# Substitutions in a nanobody directed at an archaeal phosphomevalonate dehydratase

Target, the small subunit of phosphomevalonate dehydratase: MKGRMINQGKVRAEAIVSREPLGFYGGVNAKTGIVIEKGHELEGKCVTGKVLVFPCGKGSTVGSYVIYGLAKNGVGPAAIINRETETIVATGVILADVPCVDGINIDVINTGDMLEIDAQAGRVDKIKTCILTRRVEQSSSQH

Starting nanobody: DVQLQASGGGSVQAGGSLRLSCVASQNISSFILMGWYRQVPGSQRERVALILDDITFYAGSVEGRFTISRDNAKNSIYLQMNNLKPEDSAVYYCRAFNNRNYWGQGTQVTVSS

Modelled complex:
């Protein structure tokens, strides 16, 4: 998949996906990396070390500093992928030095997918885990 | 089109100082943030210093030695680099962000031991 670089970096990590917008100020705890917005589809989930995938940000411009705080506290996402990265998220990932790409069709990415990102190239690829891929292929062939 | 022009690189012995300048083609008060990055061959660019309004952010490896500053009247940001070390050798790039990313051409800094 090809998109637009928002902030450079290379990373390989597991995706955590929200189909709804995510707000950082009041929605993600900067000390724990846990989504705390009541009723959000990721409520109670930890974003730490994941590729955090969501359509766009929402809420206060203070959200940029929450993204910075997540990284400073060592509990932030490994990367952010958006359909459209708005200014709050873009500023936050630049401050936090978090890889970020937008213009991605996030509908084809599911929670648990292993992603490989080269943000400088605007590239986001789904990769197969060798163990899971081998087991599934062998079972399918015998049935 | 926004253009950023970085200058002030050069060769210096360890312990020396350099001052980098980045001049923008438009009023720098229109940018949300500006900053300096550096790159050695074979590595990704790394963040060195950022300025957002009057708040500054530094990489741990340069904190206390490098100072970013802004002069709106000259449409410029600066990086004062003191007590330079051989590991500071890199191509230095300036960045500006509004709703797009703008990068300057690099300026080489070489610190010999």
């Amino acid at each position: 998949m090809k998109g637009r670089m928002i902030n450079q970096g290379k990373v390989r990590a597991e995706a955590i996906v929200s189909r709804e917008p995510l707000g950082f100020y009041g929605g993600v705890n900067a000390k724990t990396g846990i989504v705390i917005e009541k009723g959000h589809e990721l409520e109670g989930k930890c974003v730490t070390g994941k590729v955090l995938v969501f359509p766009c940000g929402k809420g206060s411009t203070v959200g940029s500093y929450v993204i910075y705080g997540l990284a400073k506290n060592g509990v932030g996402p490994a990367a952010i992928i958006n359909r459209e990265t708005e200014t709050i998220v873009a500023t936050g990932v630049i401050l936090a030095d978090v890889p970020c790409v937008d213009g991605i069709n996030i509908d084809v990415i599911n929670t648990g997918d292993m992603l490989e990102i080269d943000a400088q190239a605007g590239r986001v690829d789904k990769i197969k885990t060798c163990i899971l891929t081998r087991r599934v292929e062998q079972s399918s062939s015998q049935h | 089109d926004v253009q950023l022009q970085a200058s002030g690189g050069g060769s210096v012995q360890a312990g020396g100082s350099l001052r980098l300048s980045c001049v923008a083609s438009q009023n720098i008060s229109s940018f949300i943030l500006m900053g300096w990055y550096r790159q050695v061959p074979g590595s990704q660019r790394e963040r060195v210093a950022l300025i957002l309004d009057d708040i500054t952010f530094y990489a741990g490896s340069v904190e206390g030695r490098f100072t970013i500053s802004r002069d709106n009247a000259k449409n410029s940001i600066y990086l004062q680099m003191n007590n330079l070390k051989p590991e500071d050798s890199a191509v230095y790039y300036c960045r500006a962000f509004n709703n797009r990313n703008y990068w300057g051409q690099g300026t080489q800094v070489t610190v010999s031991s």

The site was largely helical. Target A90, I94 and L95 offered a nonpolar surface, accompanied by T87, T91, Y65 and Y68, with I6, N7, Q8 and D97 at the margins. The nanobody met it with all three CDR loops and framework residue R47. Numbering is sequential along each chain, not by an antibody scheme.

All structures and effects described here came from computation, not experiment. Each round altered the best design so far, called the parent, and was compared with it.

## Round 1: L50→E, F57→L, F97→Y

These substitutions made the nanobody far less likely to bind, by the model. No reliable pose emerged. In the parent, L50 in CDR2 lay against target I94 and L95, F57 against Y68 and L95, and F97 in CDR3 against A90 and I94. Burying a glutamate beside aliphatic side chains was plausibly costly, though its effect was not isolated.

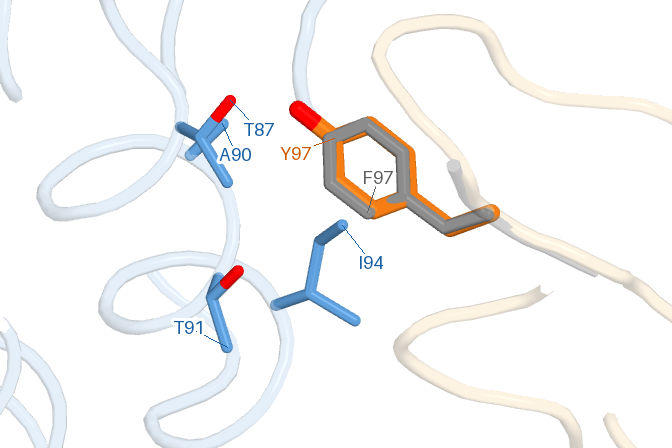
F97→Y overlaid on the parent's pose near target A90 and I94, with the old side chain gray, the new one orange and target residues blue. Dashes in these pictures mark polar contacts in a single prediction; the discussion ignores those that don't recur across predictions.

## Round 2: L50→Q, R95→F, F97→L

This variant came out far behind in the prediction and could not be placed with confidence. Binder R95, in CDR3, had hydrogen-bonded to target N7 and the I6 backbone while touching I94. Phenylalanine could not make those bonds, but both other substitutions also altered neighbors of I94, leaving the cause open.

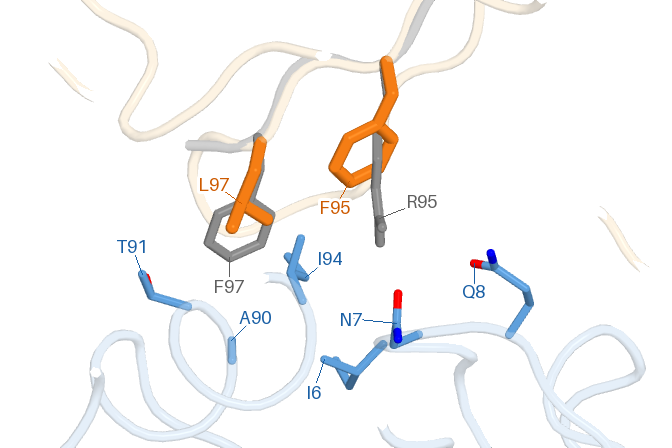
R95→F and F97→L overlaid on the parent's pose near target I6, N7 and I94.

## Round 3: L33→I, F97→W, N99→G

Predicted affinity was essentially unchanged, and the parent was kept. In CDR1, I33 added target T91 and L95 to the I94 contact of L33. W97 retained A90 and I94 and reached I6, while position 99 only grazed target R4 in either form. Broader contact brought no net benefit.

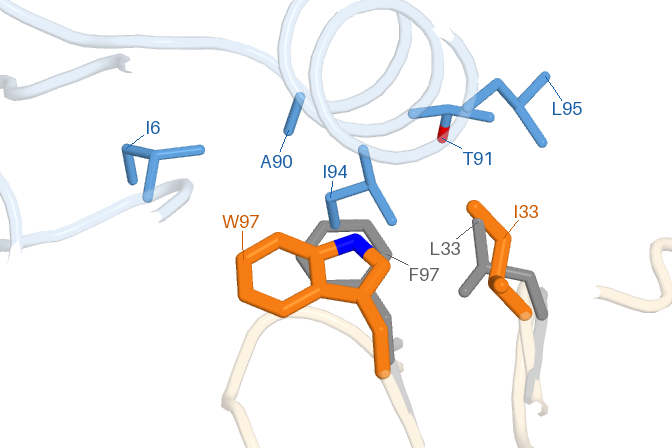
L33→I and F97→W beside target I6, A90, T91, I94 and L95.

## Round 4: N98→D

With N98→D, predicted affinity was higher, and the variant became the parent. Neither side chain at this CDR3 position made lasting contact with the target. Binder F57 gained contact with target Y65, so the new charge may have acted indirectly, but the contacts did not establish how.

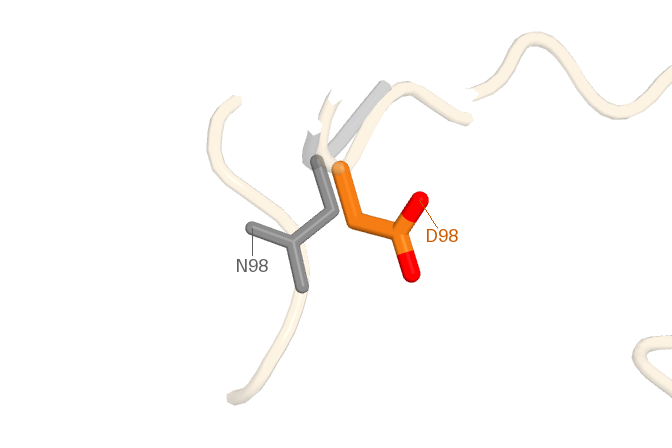
N98→D, with no target residue near enough to be drawn.

## Round 5: L33→T, L50→G, N99→E

The combination was predicted to destabilize the complex severely, and no dependable pose was found. L33 and L50 had both covered target I94, and N99 in this parent hydrogen-bonded to target T87. Shrinking both leucines probably removed useful nonpolar surface, although the glutamate may also have contributed.

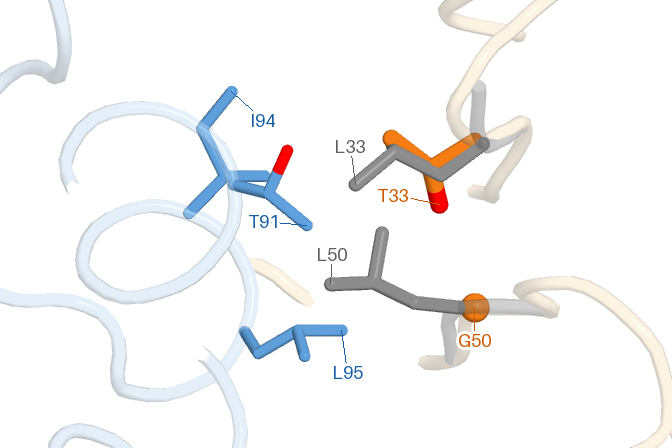
L33→T and L50→G overlaid on the parent's pose near target T91, I94 and L95.

## Round 6: F57→N

Asparagine at position 57 came out behind in the prediction. The ring had touched target Y65, Y68 and L95; the amide kept Y68 and hydrogen-bonded to the L95 backbone. Binder R47 lost its own bond to that backbone and formed a salt bridge with target D97, while binder Y37 met target Q8. In this parent, the new interactions apparently did not repay the losses.

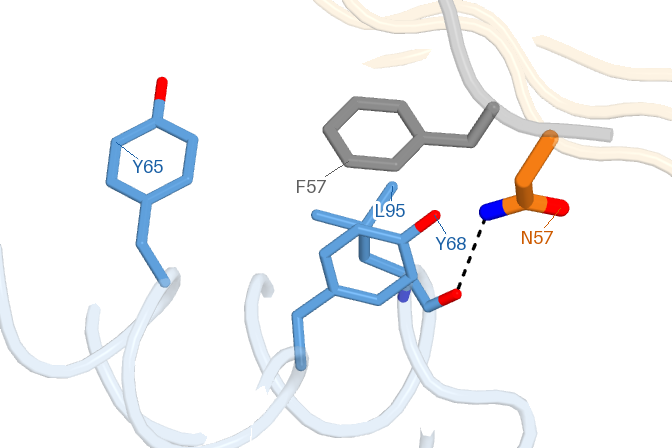
F57→N beside target Y65, Y68 and L95.

## Round 7: I32→V, L52→M, F97→I

Predicted affinity was much lower, with no trustworthy pose. Binder I32 had rested on target T91, L52 on L95, and F97 on A90 and I94. All the replacements were hydrophobic, suggesting that side-chain shape mattered as well as polarity.

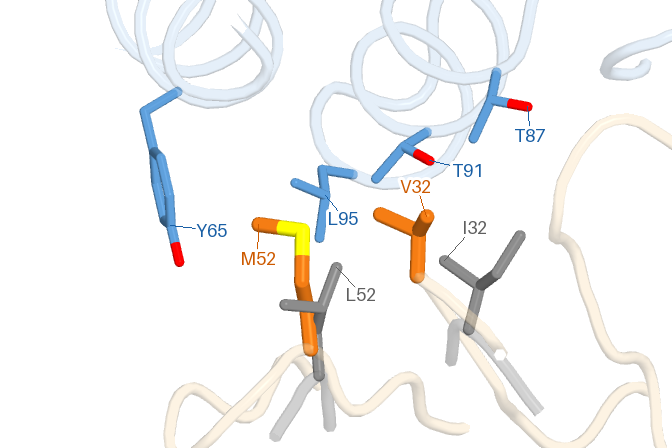
I32→V and L52→M near target Y65, T87, T91 and L95.

## Round 8: F97→P

By the model, F97→P alone left the nanobody much less likely to bind. Its placement became uncertain. Proline removed the ring that had covered target A90 and I94, and it also restricts the backbone, which may have distorted CDR3.

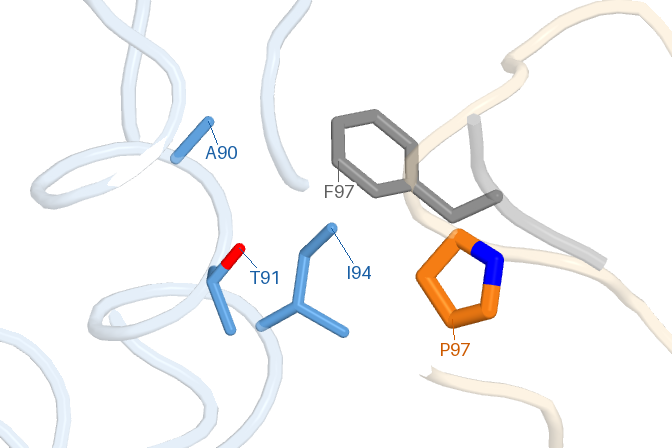
F97→P overlaid on the parent's pose near target A90, T91 and I94.

## Round 9: I32→M, D53→E, F57→L

In the prediction this set fell far behind, without a credible pose. Binder D53, in CDR2, had no persistent partner, whereas I32 touched target T91 and F57 spanned Y65, Y68 and L95. The latter two changes thus disturbed existing packing, but neither could be singled out.

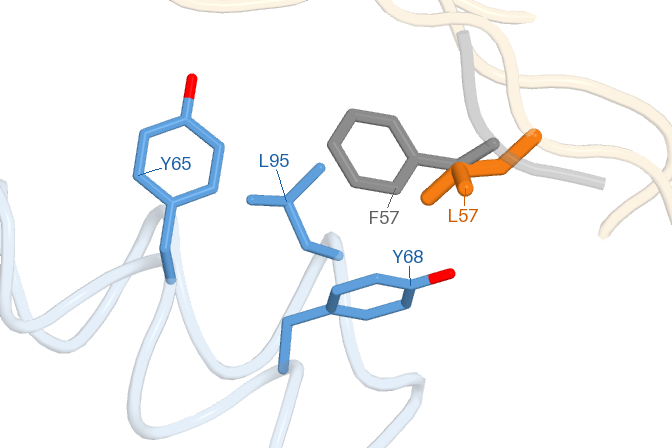
F57→L near target Y65, Y68 and L95.

## Round 10: F57→W

Tryptophan was predicted to destabilize the complex strongly. No convincing pose remained. Aromatic character alone was evidently insufficient, and the larger indole may not have fitted where phenylalanine lay among target Y65, Y68 and L95.

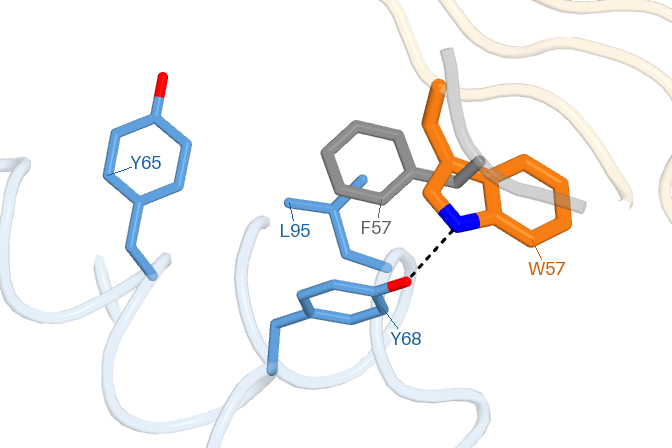
F57→W near target Y65, Y68 and L95.

## Round 11: N101→V

Predicted affinity was far lower with N101→V. In this parent, N101 in CDR3 only brushed target M5, I6 and I94, and valine brushed I6 alone. So small a difference in contacts did not explain the loss; an effect of the branched side chain on loop shape was one possibility.

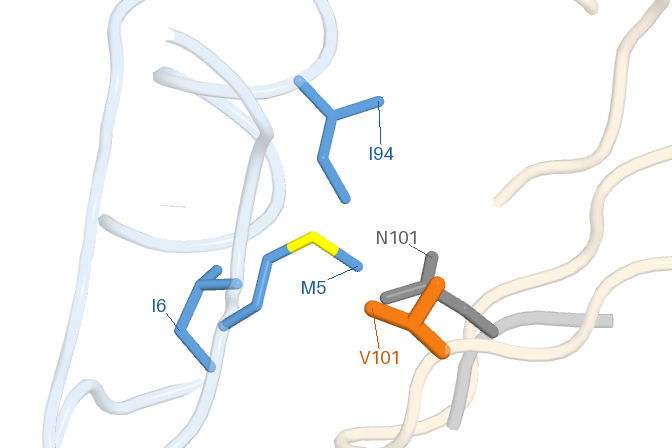
N101→V near target M5, I6 and I94.

## Round 12: R95→F

R95→F was predicted to stabilize the complex and was carried forward. Phenylalanine gave up the hydrogen bond to target N7 but kept contact with I94. Binder L33 gained target L95, and R47 lost its packing against target D97. An uncharged ring probably suited the surroundings of I94 better than arginine. In hindsight, the loss in round 2 more likely arose from the accompanying substitutions, although the parent had also differed.

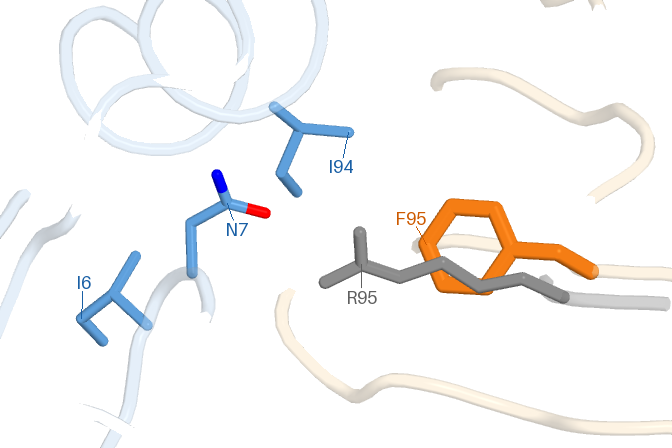
R95→F beside target I6, N7 and I94.

## Round 13: I55→N, T56→I, N99→G

Together these came out ahead in the prediction and gave the next parent. In CDR2, N55 stayed against target Y65, as isoleucine had, and added a hydrogen bond to it. Binder D53 and the L52 backbone also bonded to Y65, and L33 gained target T91. Position 56 had no stable contact before or after, and G99 gave up the bond to target T87. Tyrosine offers both a ring and a hydroxyl, so the polar network was a plausible source of the gain, but no substitution was tested alone.

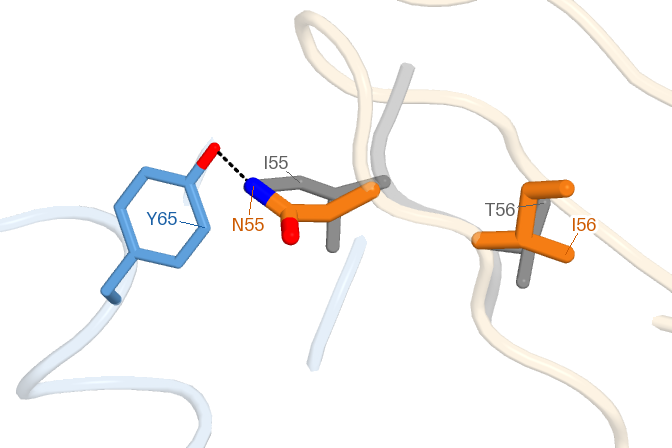
I55→N and T56→I near target Y65.

## Round 14: L33→N

The model rated the L33→N variant far less likely to bind. It yielded no reliable pose. Leucine had lain against target T91 and I94, and an amide of similar size probably paid for shedding water without finding suitable partners. This agreed with the tolerance of isoleucine in round 3.

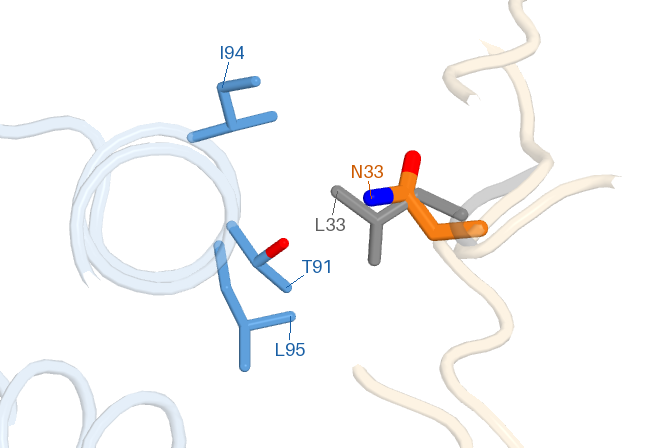
L33→N overlaid on the parent's pose near target T91, I94 and L95.

## Round 15: F57→N

In this parent, F57→N left predicted affinity about the same and was not adopted. As in round 6, N57 kept target Y68 and bonded to the L95 backbone, while R47 traded that backbone for a salt bridge with target D97. Binder N55 gained Y68, but L52 lost its Y65 bond and T91 contact. The remodeled CDR2 may have made the ring more dispensable than before.

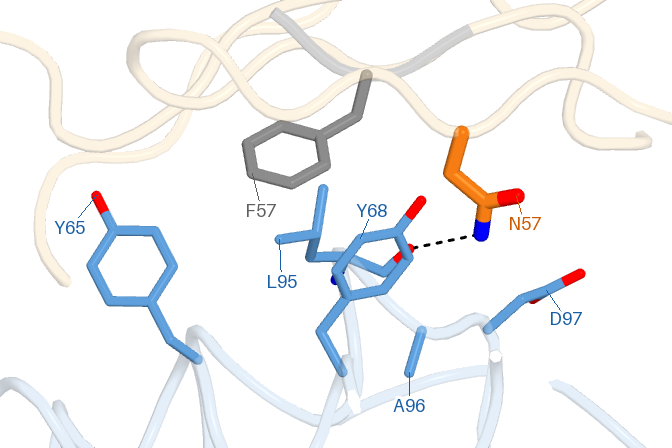
F57→N near target Y65, Y68, L95 and D97.

## Round 16: L50→I, L52→I, D53→N

Much lower predicted affinity followed these conservative substitutions. I50 lost target I94 and merely skimmed L95. I52 lost the backbone bond to Y65 and touched Y65 and T91 only lightly, and N53 did not keep the aspartate's bond to Y65. Binder I32 shifted from T91 to T87, while L33 and N55 lost packing with T91 and Y65, respectively. Branching nearer the backbone, loss of charge, or both may have unseated CDR2.

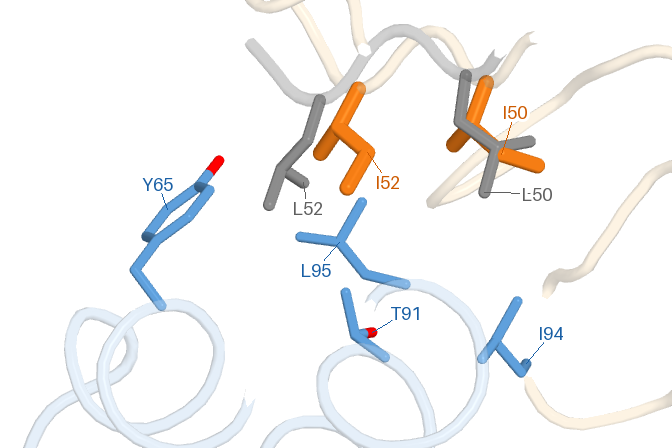
L50→I and L52→I near target Y65, T91, I94 and L95.

## Round 17: L33→Y, F57→L, F97→I

These substitutions were predicted to destabilize the complex greatly, leaving no well-defined pose. Tyrosine added bulk where L33 had met target T91 and I94, while the other changes removed rings from beside Y68 and A90. Crowding and lost packing were both plausible, and the parent was retained.

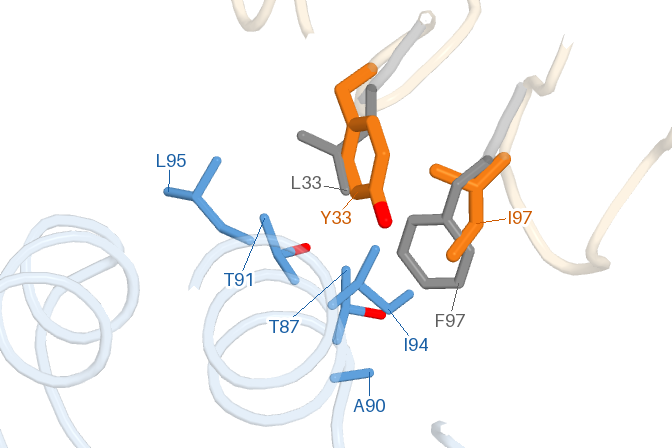
L33→Y and F97→I overlaid on the parent's pose near target A90, T91, I94 and L95.

## The resulting design

The best design was that of round 13, carrying I55→N, T56→I, R95→F, N98→D and N99→G. It came out far ahead of the start in the prediction, with a confidently modelled interface.

Final nanobody: DVQLQASGGGSVQAGGSLRLSCVASQNISSFILMGWYRQVPGSQRERVALILDDNIFYAGSVEGRFTISRDNAKNSIYLQMNNLKPEDSAVYYCFAFDGRNYWGQGTQVTVSS

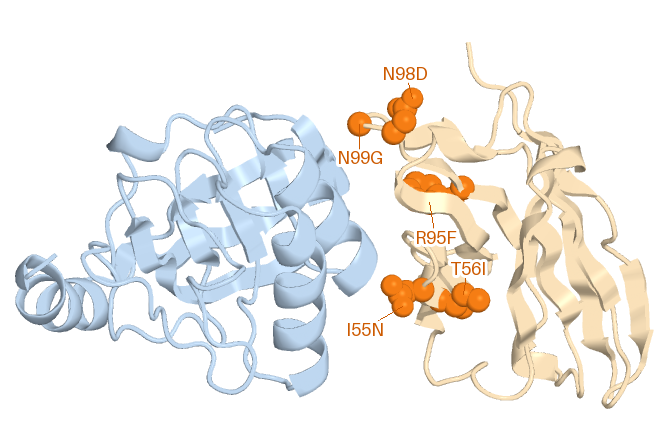
The whole final complex, with the target pale blue, the binder pale orange and side chains differing from the start as orange spheres.

## What the predictions favored

The predictions favored a close-fitting hydrophobic cover for target A90, T91, I94 and L95, supplied by binder I32, L33, L50, L52, F95 and F97. Position 95 did better with phenylalanine than arginine. Position 33 suited an aliphatic side chain and position 97 an aromatic one, with isoleucine and tryptophan tolerated together. Phenylalanine was the safest choice at 57, although asparagine matched it in one background.

Polar groups belonged around this core. Binder D53, N55 and the L52 backbone hydrogen-bonded to target Y65, R47 bonded to the target L95 backbone, and framework Q44 and R45 engaged target Q8. Aspartate was preferred at 98 despite making no lasting contact.

The single substitutions most clearly to avoid were L33→N, F57→W, F97→P and N101→V. Every variant that replaced L50 also fared far worse, though always with other changes. Additional contacts or a salt bridge did not by themselves ensure higher predicted affinity.